# Designing a nanobody against a Chitinophaga nucleotidyltransferase domain

A surface that mixes oily side chains with charged ones poses an awkward problem: a binder has to cover the hydrophobic parts without stripping water from polar groups and leaving them unpaired. This site, on a nucleotidyltransferase domain-containing protein from Chitinophaga, was such a surface. A helix displayed aspartates and serines among leucine and isoleucine, while a neighboring strand offered its backbone for hydrogen bonding.

The target sequence: MLQQNDISSLVSIIVDRLQPEKVIIFGSYAKGVATPKSDLDIFVIQRTSLPAYARRQQLQPLIINHAVKVDVHIYSPEETAAYAGEPFSFVHSVLKTGYVAYSR

The starting nanobody (VHH): QVQLQESGGGLVQAGGSLRLSCAASGSIFSNNAMGWYRQAPGKQRELLASIFSSGFTVYADSVKDRFTISRDNAKNTVYLQINSLKPEDTAVYYCNSRLFGPFGSFRLYWGQGTQVTVSS

The predicted pose of the binder on its target:
């Protein structure tokens, strides 16, 4: 199971690669209920002109530890703002329940 | 002063192996992610591998089958075993540490580098 220092280390690598505005941890790790089998759920706010299907490929050259699945979601600031007020949207849930691990 | 010191580079034949070492001070080693990068002439410095304080690792896909990162916390030392070397692996290899600050910020400390040269 990833500890807080591990999460900070991984976030720093993502920050180097993506130069994001914000990185938010959500899901079981953010709720304090993660198990060894839990995914690490990461929401990244990045100013980018890349279409959604191409954004995660920015990380593809890296193999993150196979023992823990890391699930990275990359949204623009505009996309994030558009859904932040939608009470049942994925984005709203992330912003409500997640914690900010990095902010520019 | 230099707080990260790489060693173990040199000239090696294609197909050979080297073990790179990076000795660090405790203050920049403990609880921090350690990493290895390389830079070939005319190219950007690239991440090869990182090892977290818990022992979790990240590898560049291009080297995952040939390179292995490890750490010895008692000696404040990180290692990179580099196997099946090719002329394309010729570069200066750098050790680094990631120190965390407030708001998710971090600072990178770099060693001076060690040259690896792979001859055909």
């Amino acid at each position: 199971m990833l500890q807080q220092n591990d999460i900070s280390s991984l976030v720093s690598i993502i920050v180097d690669r993506l130069q994001p505005e914000k990185v938010i941890i959500f899901g079981s790790y953010a709720k304090g209920v993660a198990t060894p089998k839990s995914d690490l759920d990461i929401f990244v706010i990045q100013r980018t002109s890349l279409p959604a299907y191409a954004r995660r490929q920015q990380l593809q050259p890296l193999i993150i530890n196979h023992a823990v699945k890391v699930d990275v979601h990359i949204y623009s600031p505009e996309e994030t703002a558009a859904y932040a007020g939608e009470p049942f949207s994925f984005v709203h849930s992330v912003l409500k329940t997640g914690y900010v691990a990095y902010s520019r | 002063q230099v707080q990260l010191q790489e060693s173990g580079g040199g000239l090696v034949q294609a197909g050979g192996s080297l073990r790179l070492s990076c000795a660090a001070s405790g203050s920049i080693f403990s609880n921090n992610a350690m990493g290895w990068y390389r830079q070939a002439p005319g190219k950007q410095r690239e991440l090869l591998a990182s090892i977290f304080s818990s022992g979790f690792t990240v590898y560049a896909d291009s080297v995952k089958d040939r390179f292995t990162i490890s750490r010895d916390n008692a000696k404040n030392t990180v290692y990179l075993q580099i196997n099946s070397l090719k002329p394309e692996d010729t570069a200066v290899y750098y050790c680094n540490s990631r120190l965390f600050g407030p708001f998710g910020s971090f600072r990178l400390y770099w060693g001076q580098g060690t040259q690896v040269t792979v001859s055909s």

None of these binders was made or tested; all structures and binding effects are computed predictions. Residues are numbered sequentially along each chain, not by an antibody scheme.

In the starting model, the nanobody's CDR2 paired with the target backbone at I63 and N65 and reached onto the helix, where CDR3 also lay. Each mutant was built from the best design so far, the incumbent, and compared with it.

1. The first mutant combined S54->D, R98->S and F100->V. In CDR2, S54 had hydrogen-bonded to target D6. In CDR3, R98 had contacted target S12 and I13 and formed a salt bridge with D16, while binder F100 had covered target S8, S9 and S12. Predicted binding was greatly reduced, and the starting design was kept. No reliable binding arrangement emerged. Several helix contacts had been altered at once, so this result alone could not assign blame.

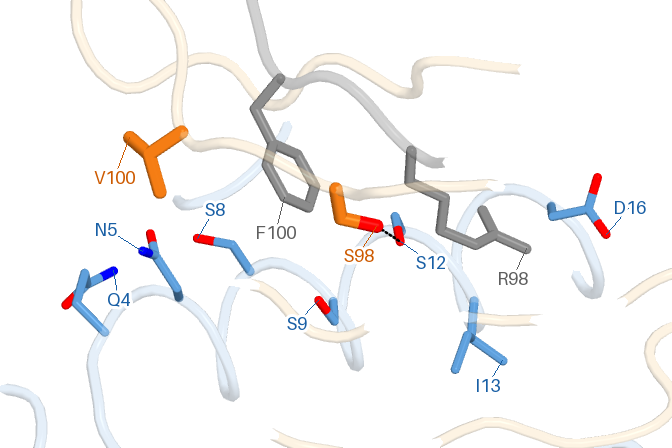
R98->S and F100->V near target S8, S9, S12, I13 and D16, with old side chains in gray, new ones in orange and target residues in blue. In every panel, a dashed line is a polar contact in that particular model; some don't hold up in repeat predictions, and the text doesn't count them.

2. V58->I lengthened a CDR2 side chain that had rested against L62 on the target strand. Predicted binding was essentially unchanged, and valine stayed. Isoleucine reached target I64 as well, and binder L47 met target L62, but the added hydrophobic contact brought no clear benefit.

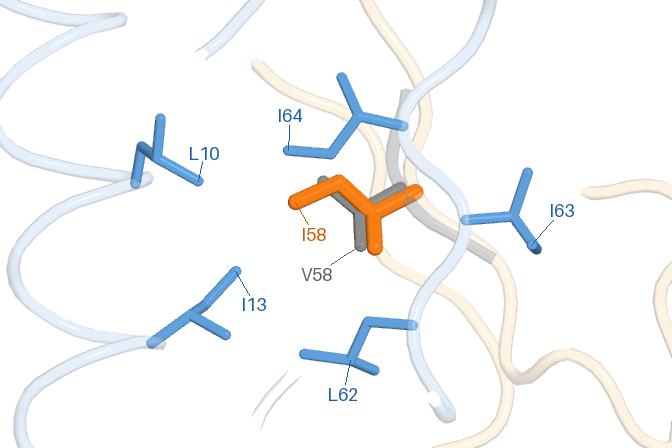
V58->I beside target L10, I13, L62 and I64.

3. L108->Y placed a tyrosine in CDR3, where leucine had only grazed target D16. The mutant was about equal by the score and was not retained. Tyrosine lay against that aspartate and hydrogen-bonded to it. Binder F56 exchanged target D6 for I64, and binder V58 reached target I13, so gains and losses may have balanced.

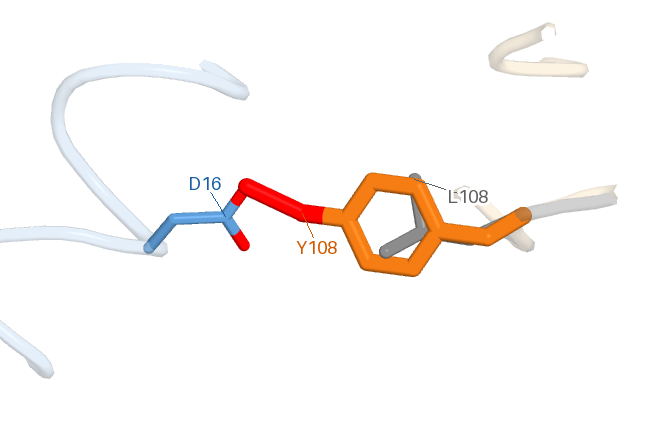
L108->Y next to target D16.

4. N31->G removed a CDR1 side chain that had brushed target N5. Predicted affinity held about level, leaving the incumbent in place. The glycine backbone hydrogen-bonded to target N5, and the asparagine side chain appeared dispensable in this design.

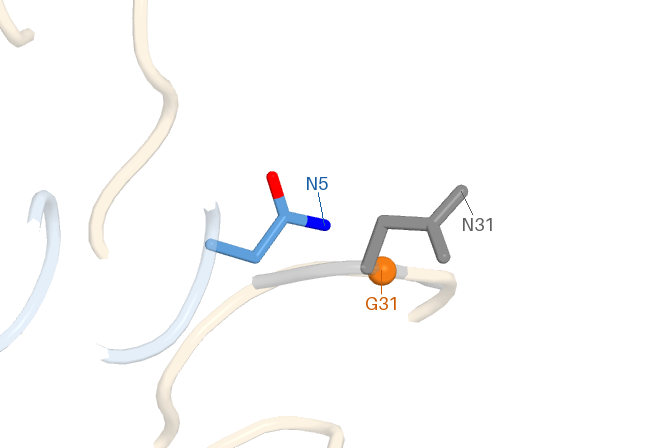
N31->G next to target N5.

5. L108->Q put an amide in place of the leucine at the fringe of target D16. This was a better predicted binder and became the incumbent. Glutamine hydrogen-bonded to the aspartate, and binder L47 gained contact with target I13. Tyrosine had also bonded to that aspartate, so the bond alone was an incomplete explanation. Perhaps the smaller, more flexible glutamine supplied it with less disturbance.

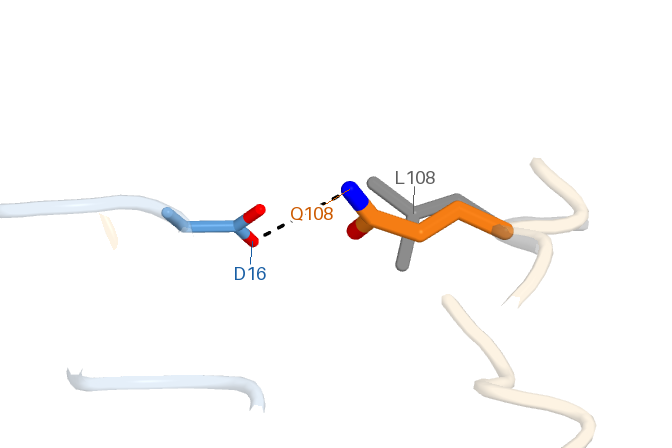
L108->Q next to target D16.

6. F52->L, F56->D and F106->L replaced three aromatic rings. In CDR2, F52 had lain across target D6, S9, L10 and I13, and F56 against target L2, N65 and V68. In CDR3, F106 had covered target S12, V15 and D16. Predicted affinity decreased sharply, and the mutant was dropped. It could not be placed with confidence. Lost ring surface and a new negative charge near target D6 were both plausible causes.

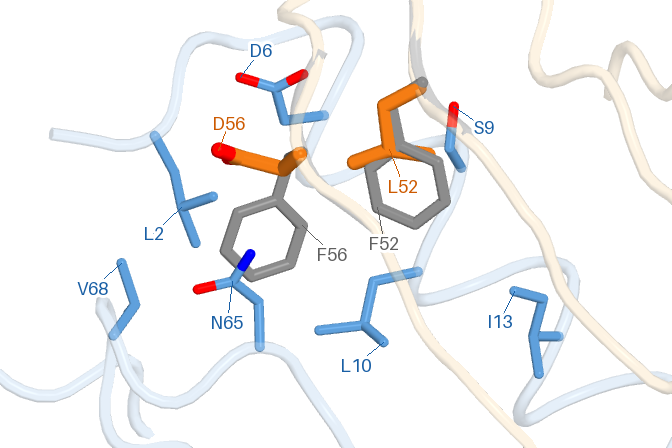
F56->D and F52->L, overlaid on the earlier pose, near target L2, D6, L10, I13 and N65.

7. N31->T, F52->R and F106->H changed one residue in each CDR. N31 had skimmed target N5, while the two phenylalanines had sat along the target helix. The mutant was far inferior by the score and was set aside. It bound in a different orientation, with R52 hydrogen-bonding to target S12 and forming a salt bridge with D16. Binder H106 moved to target Y102, and T31 had no lasting partner. The new polar bonds apparently could not make up for the original fit.

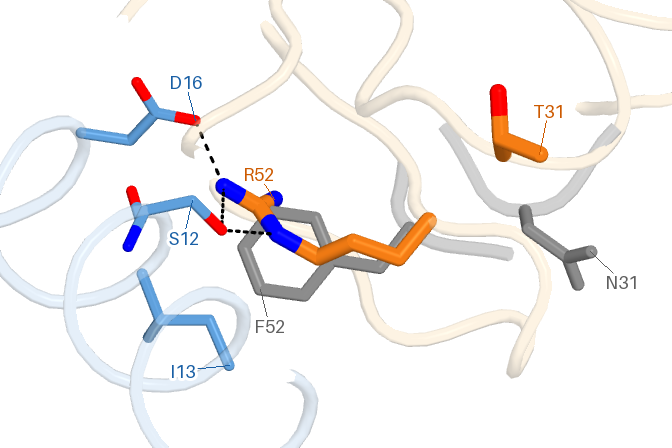
F52->R and N31->T with target S12, I13 and D16, the old binder overlaid on the new pose.

8. F103->S removed a ring from a CDR3 residue whose backbone had bonded to that of the target's own S103. Predicted binding was much the same, and the mutation was not kept. The new serine only brushed target A101, Y102 and S103, suggesting that neither the ring nor the backbone bond contributed much.

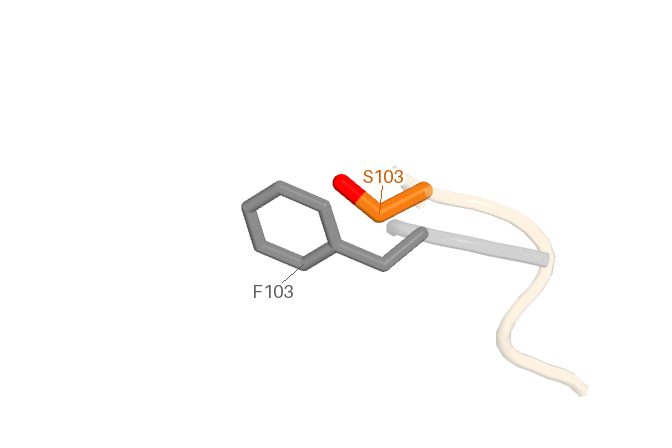
F103->S, with no target residue near enough to be drawn.

9. S54->D, now alone, exchanged the hydroxyl that had bonded to target D6 for a carboxylate. It was expected to reduce affinity severely, so serine stayed. The complex had no dependable pose. A charged aspartate cannot donate serine's hydrogen bond and would probably repel target D6. This mutation could have been enough to explain mutant 1, although that did not clear the other two.

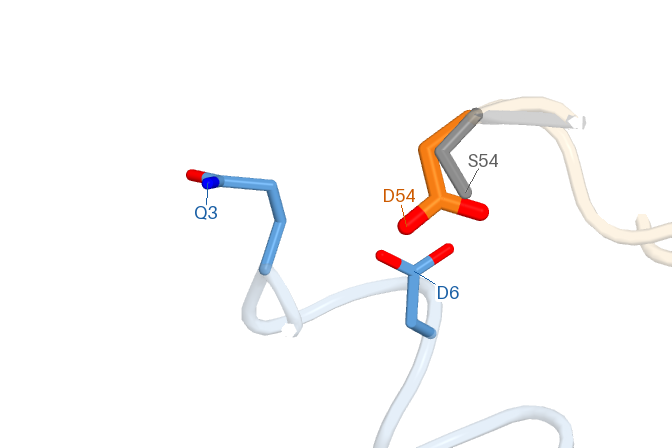
S54->D, overlaid on the earlier pose, near target Q3 and D6.

10. F52->I substituted a branched aliphatic side chain for the ring spanning target D6, S9, L10 and I13. The result was a poorer predicted binder, which was discarded. The nanobody shifted, and I52 rested only on target S9. Hydrophobicity alone seemed insufficient here; a broad, flat ring probably fitted the helix better.

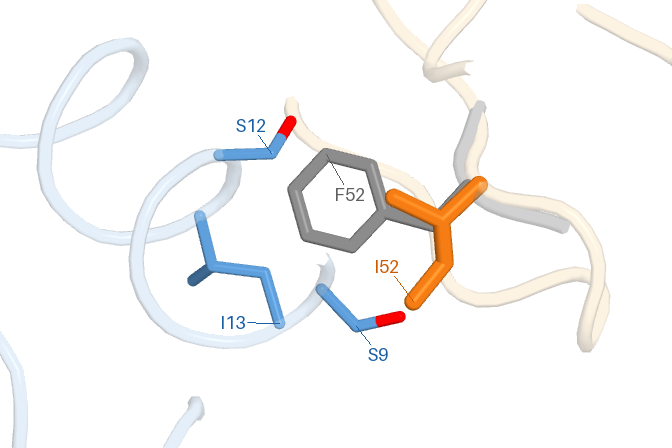
F52->I with target S9, S12 and I13, the old binder overlaid on the new pose.

11. F56->S put a small polar residue where the CDR2 ring had touched target L2, N65 and V68. Predicted affinity increased, making this the incumbent. Serine hydrogen-bonded to target D6 and N65. In the binder framework, the R45 backbone bonded to target R17, while E46 and the L47 backbone bonded to target Q60. Some CDR3 contacts were lost, including the F103 backbone bond. A hydroxyl likely suited the polar neighbors better than a ring did, and its small size may have let the framework settle closer.

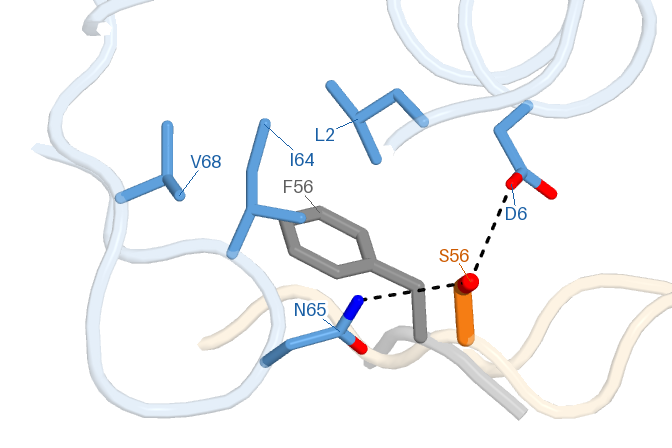
F56->S among target L2, D6, I64, N65 and V68.

12. F52->G deleted the side chain lying over target D6, S9, L10 and I13. Predicted binding was much reduced, and phenylalanine was retained. The nanobody took up another position, with glycine scarcely reaching target S9 and I13. As with isoleucine, the shift suggested that the ring helped seat CDR2 on the helix.

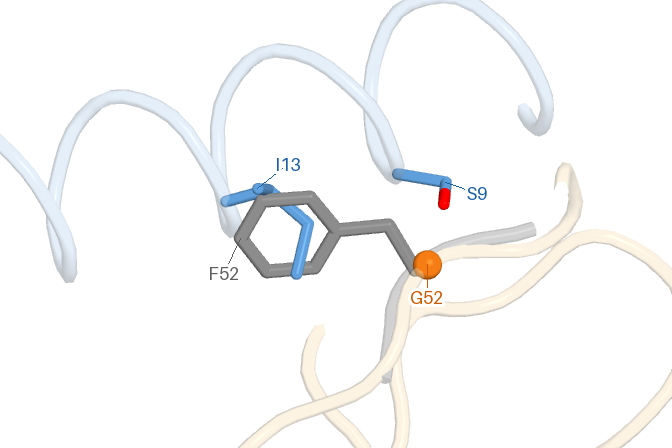
F52->G with target S9 and I13, the old binder overlaid on the new pose.

13. F29->S, V58->L and L99->N came together. V58 had touched target L10 and L62, whereas F29 in CDR1 and L99 in CDR3 had made no consistent contact. The mutant was superior by the score, and all three mutations were carried forward. L58 bridged target I13 on the helix and L62 and I64 on the strand. Binder R98 gained packing against target D16, and binder F52 lost target I13. Leucine may have filled the space better than valine or isoleucine, but the other two mutations could have acted through loop shape, so none could be credited alone.

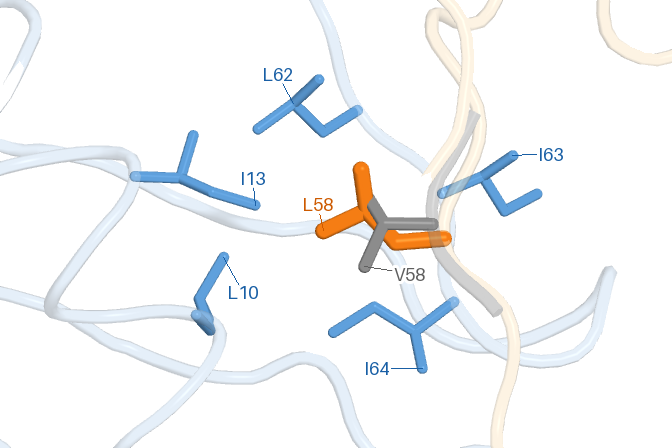
V58->L beside target L10, I13, L62 and I64.

14. N31->G was applied to this incumbent, in which the asparagine still lightly touched target N5. Predicted affinity decreased steeply, and N31 stayed. Glycine kept a faint contact there, but binder S56 lost its bonds to target D6 and N65, and binder L47 its bond to target Q60. The local contacts did not explain why a mutation that was neutral in mutant 4 now cost so much. Added flexibility may have mattered more after the intervening changes, which included nearby F29->S.

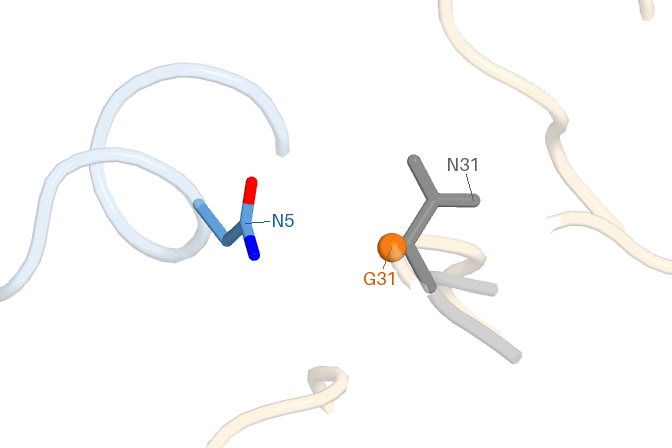
N31->G next to target N5.

15. S54->T added a methyl group to the residue that had hydrogen-bonded to target D6. This was a far poorer predicted binder and was rejected. No convincing pose was found, even though the hydroxyl remained. Together with the aspartate result, this suggested that the position needed a donor that was also small and unbranched.

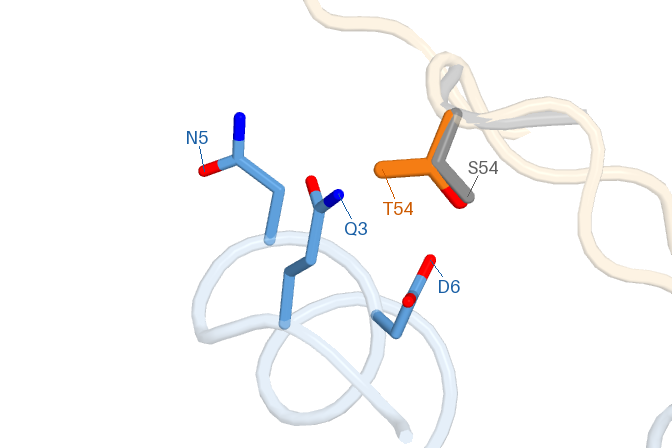
S54->T, overlaid on the earlier pose, near target Q3, N5 and D6.

16. F52->Y, L58->I and R98->N were combined. F52 had covered target D6, S9 and L10; L58 had touched target I13, L62 and I64; and R98 had run along target S12 and I13 to pair with D16. The combination was expected to reduce affinity greatly, and the incumbent stood. The binding geometry was uncertain. Short, neutral asparagine could not preserve the salt bridge, but the added hydroxyl or altered branching might also have contributed.

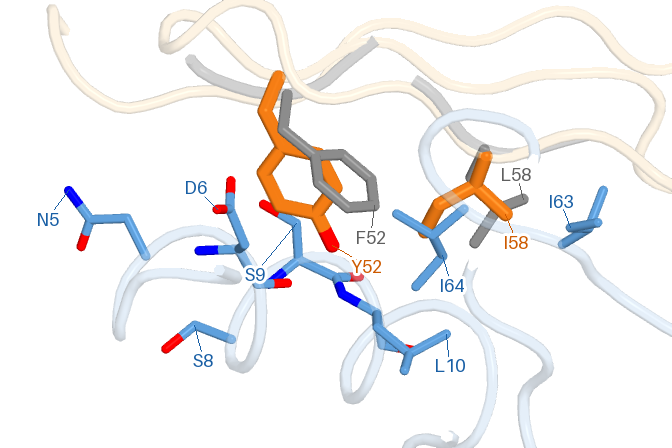
F52->Y and L58->I, overlaid on the earlier pose, near target D6, S9, L10, I63 and I64.

17. F52->G removed the ring in the current background, where it had contacted target D6, S9 and L10. Predicted binding was strongly reduced, and the mutant was not adopted. No well-defined complex formed in the model. Even with binder L58 covering target I13, the ring still appeared necessary.

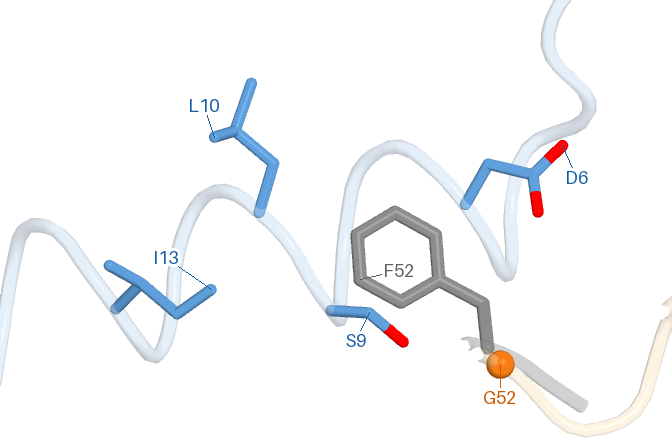
F52->G, overlaid on the earlier pose, near target D6, S9, L10 and I13.

The best design overall was mutant 13, carrying F29->S, F56->S, V58->L, L99->N and L108->Q. It was a far better predicted binder than the starting nanobody, and its interface was modelled with confidence.

Its sequence: QVQLQESGGGLVQAGGSLRLSCAASGSISSNNAMGWYRQAPGKQRELLASIFSSGSTLYADSVKDRFTISRDNAKNTVYLQINSLKPEDTAVYYCNSRNFGPFGSFRQYWGQGTQVTVSS

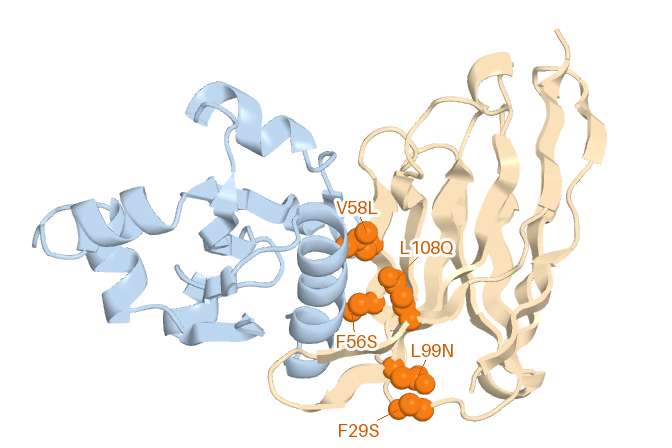
The whole final complex, with the target in pale blue, the binder in pale orange and side chains that differ from the start as orange spheres.

The predictions favored a binder that met the target's aspartates with hydrogen-bond donors. Serines at binder positions 54 and 56 served target D6, while R98 and Q108 served target D16, although the arginine was never changed alone. Between these polar contacts, the preferred design had phenylalanine at 52 against the helix and leucine at 58 spanning helix and strand, the latter gained together with polar residues at 29 and 99. Binder F100 and F106 covered more of the helix, and the backbones of binder T57, Y59 and D61 paired with target N65, I63 and P61.

The predictions argued against negative charge or branching at binder position 54, against giving up the ring at 52, and against glycine at 31 in the final background. Overall, they favored aromatic and aliphatic cover along the target's helix and strand, with compact or flexible donors facing its aspartates.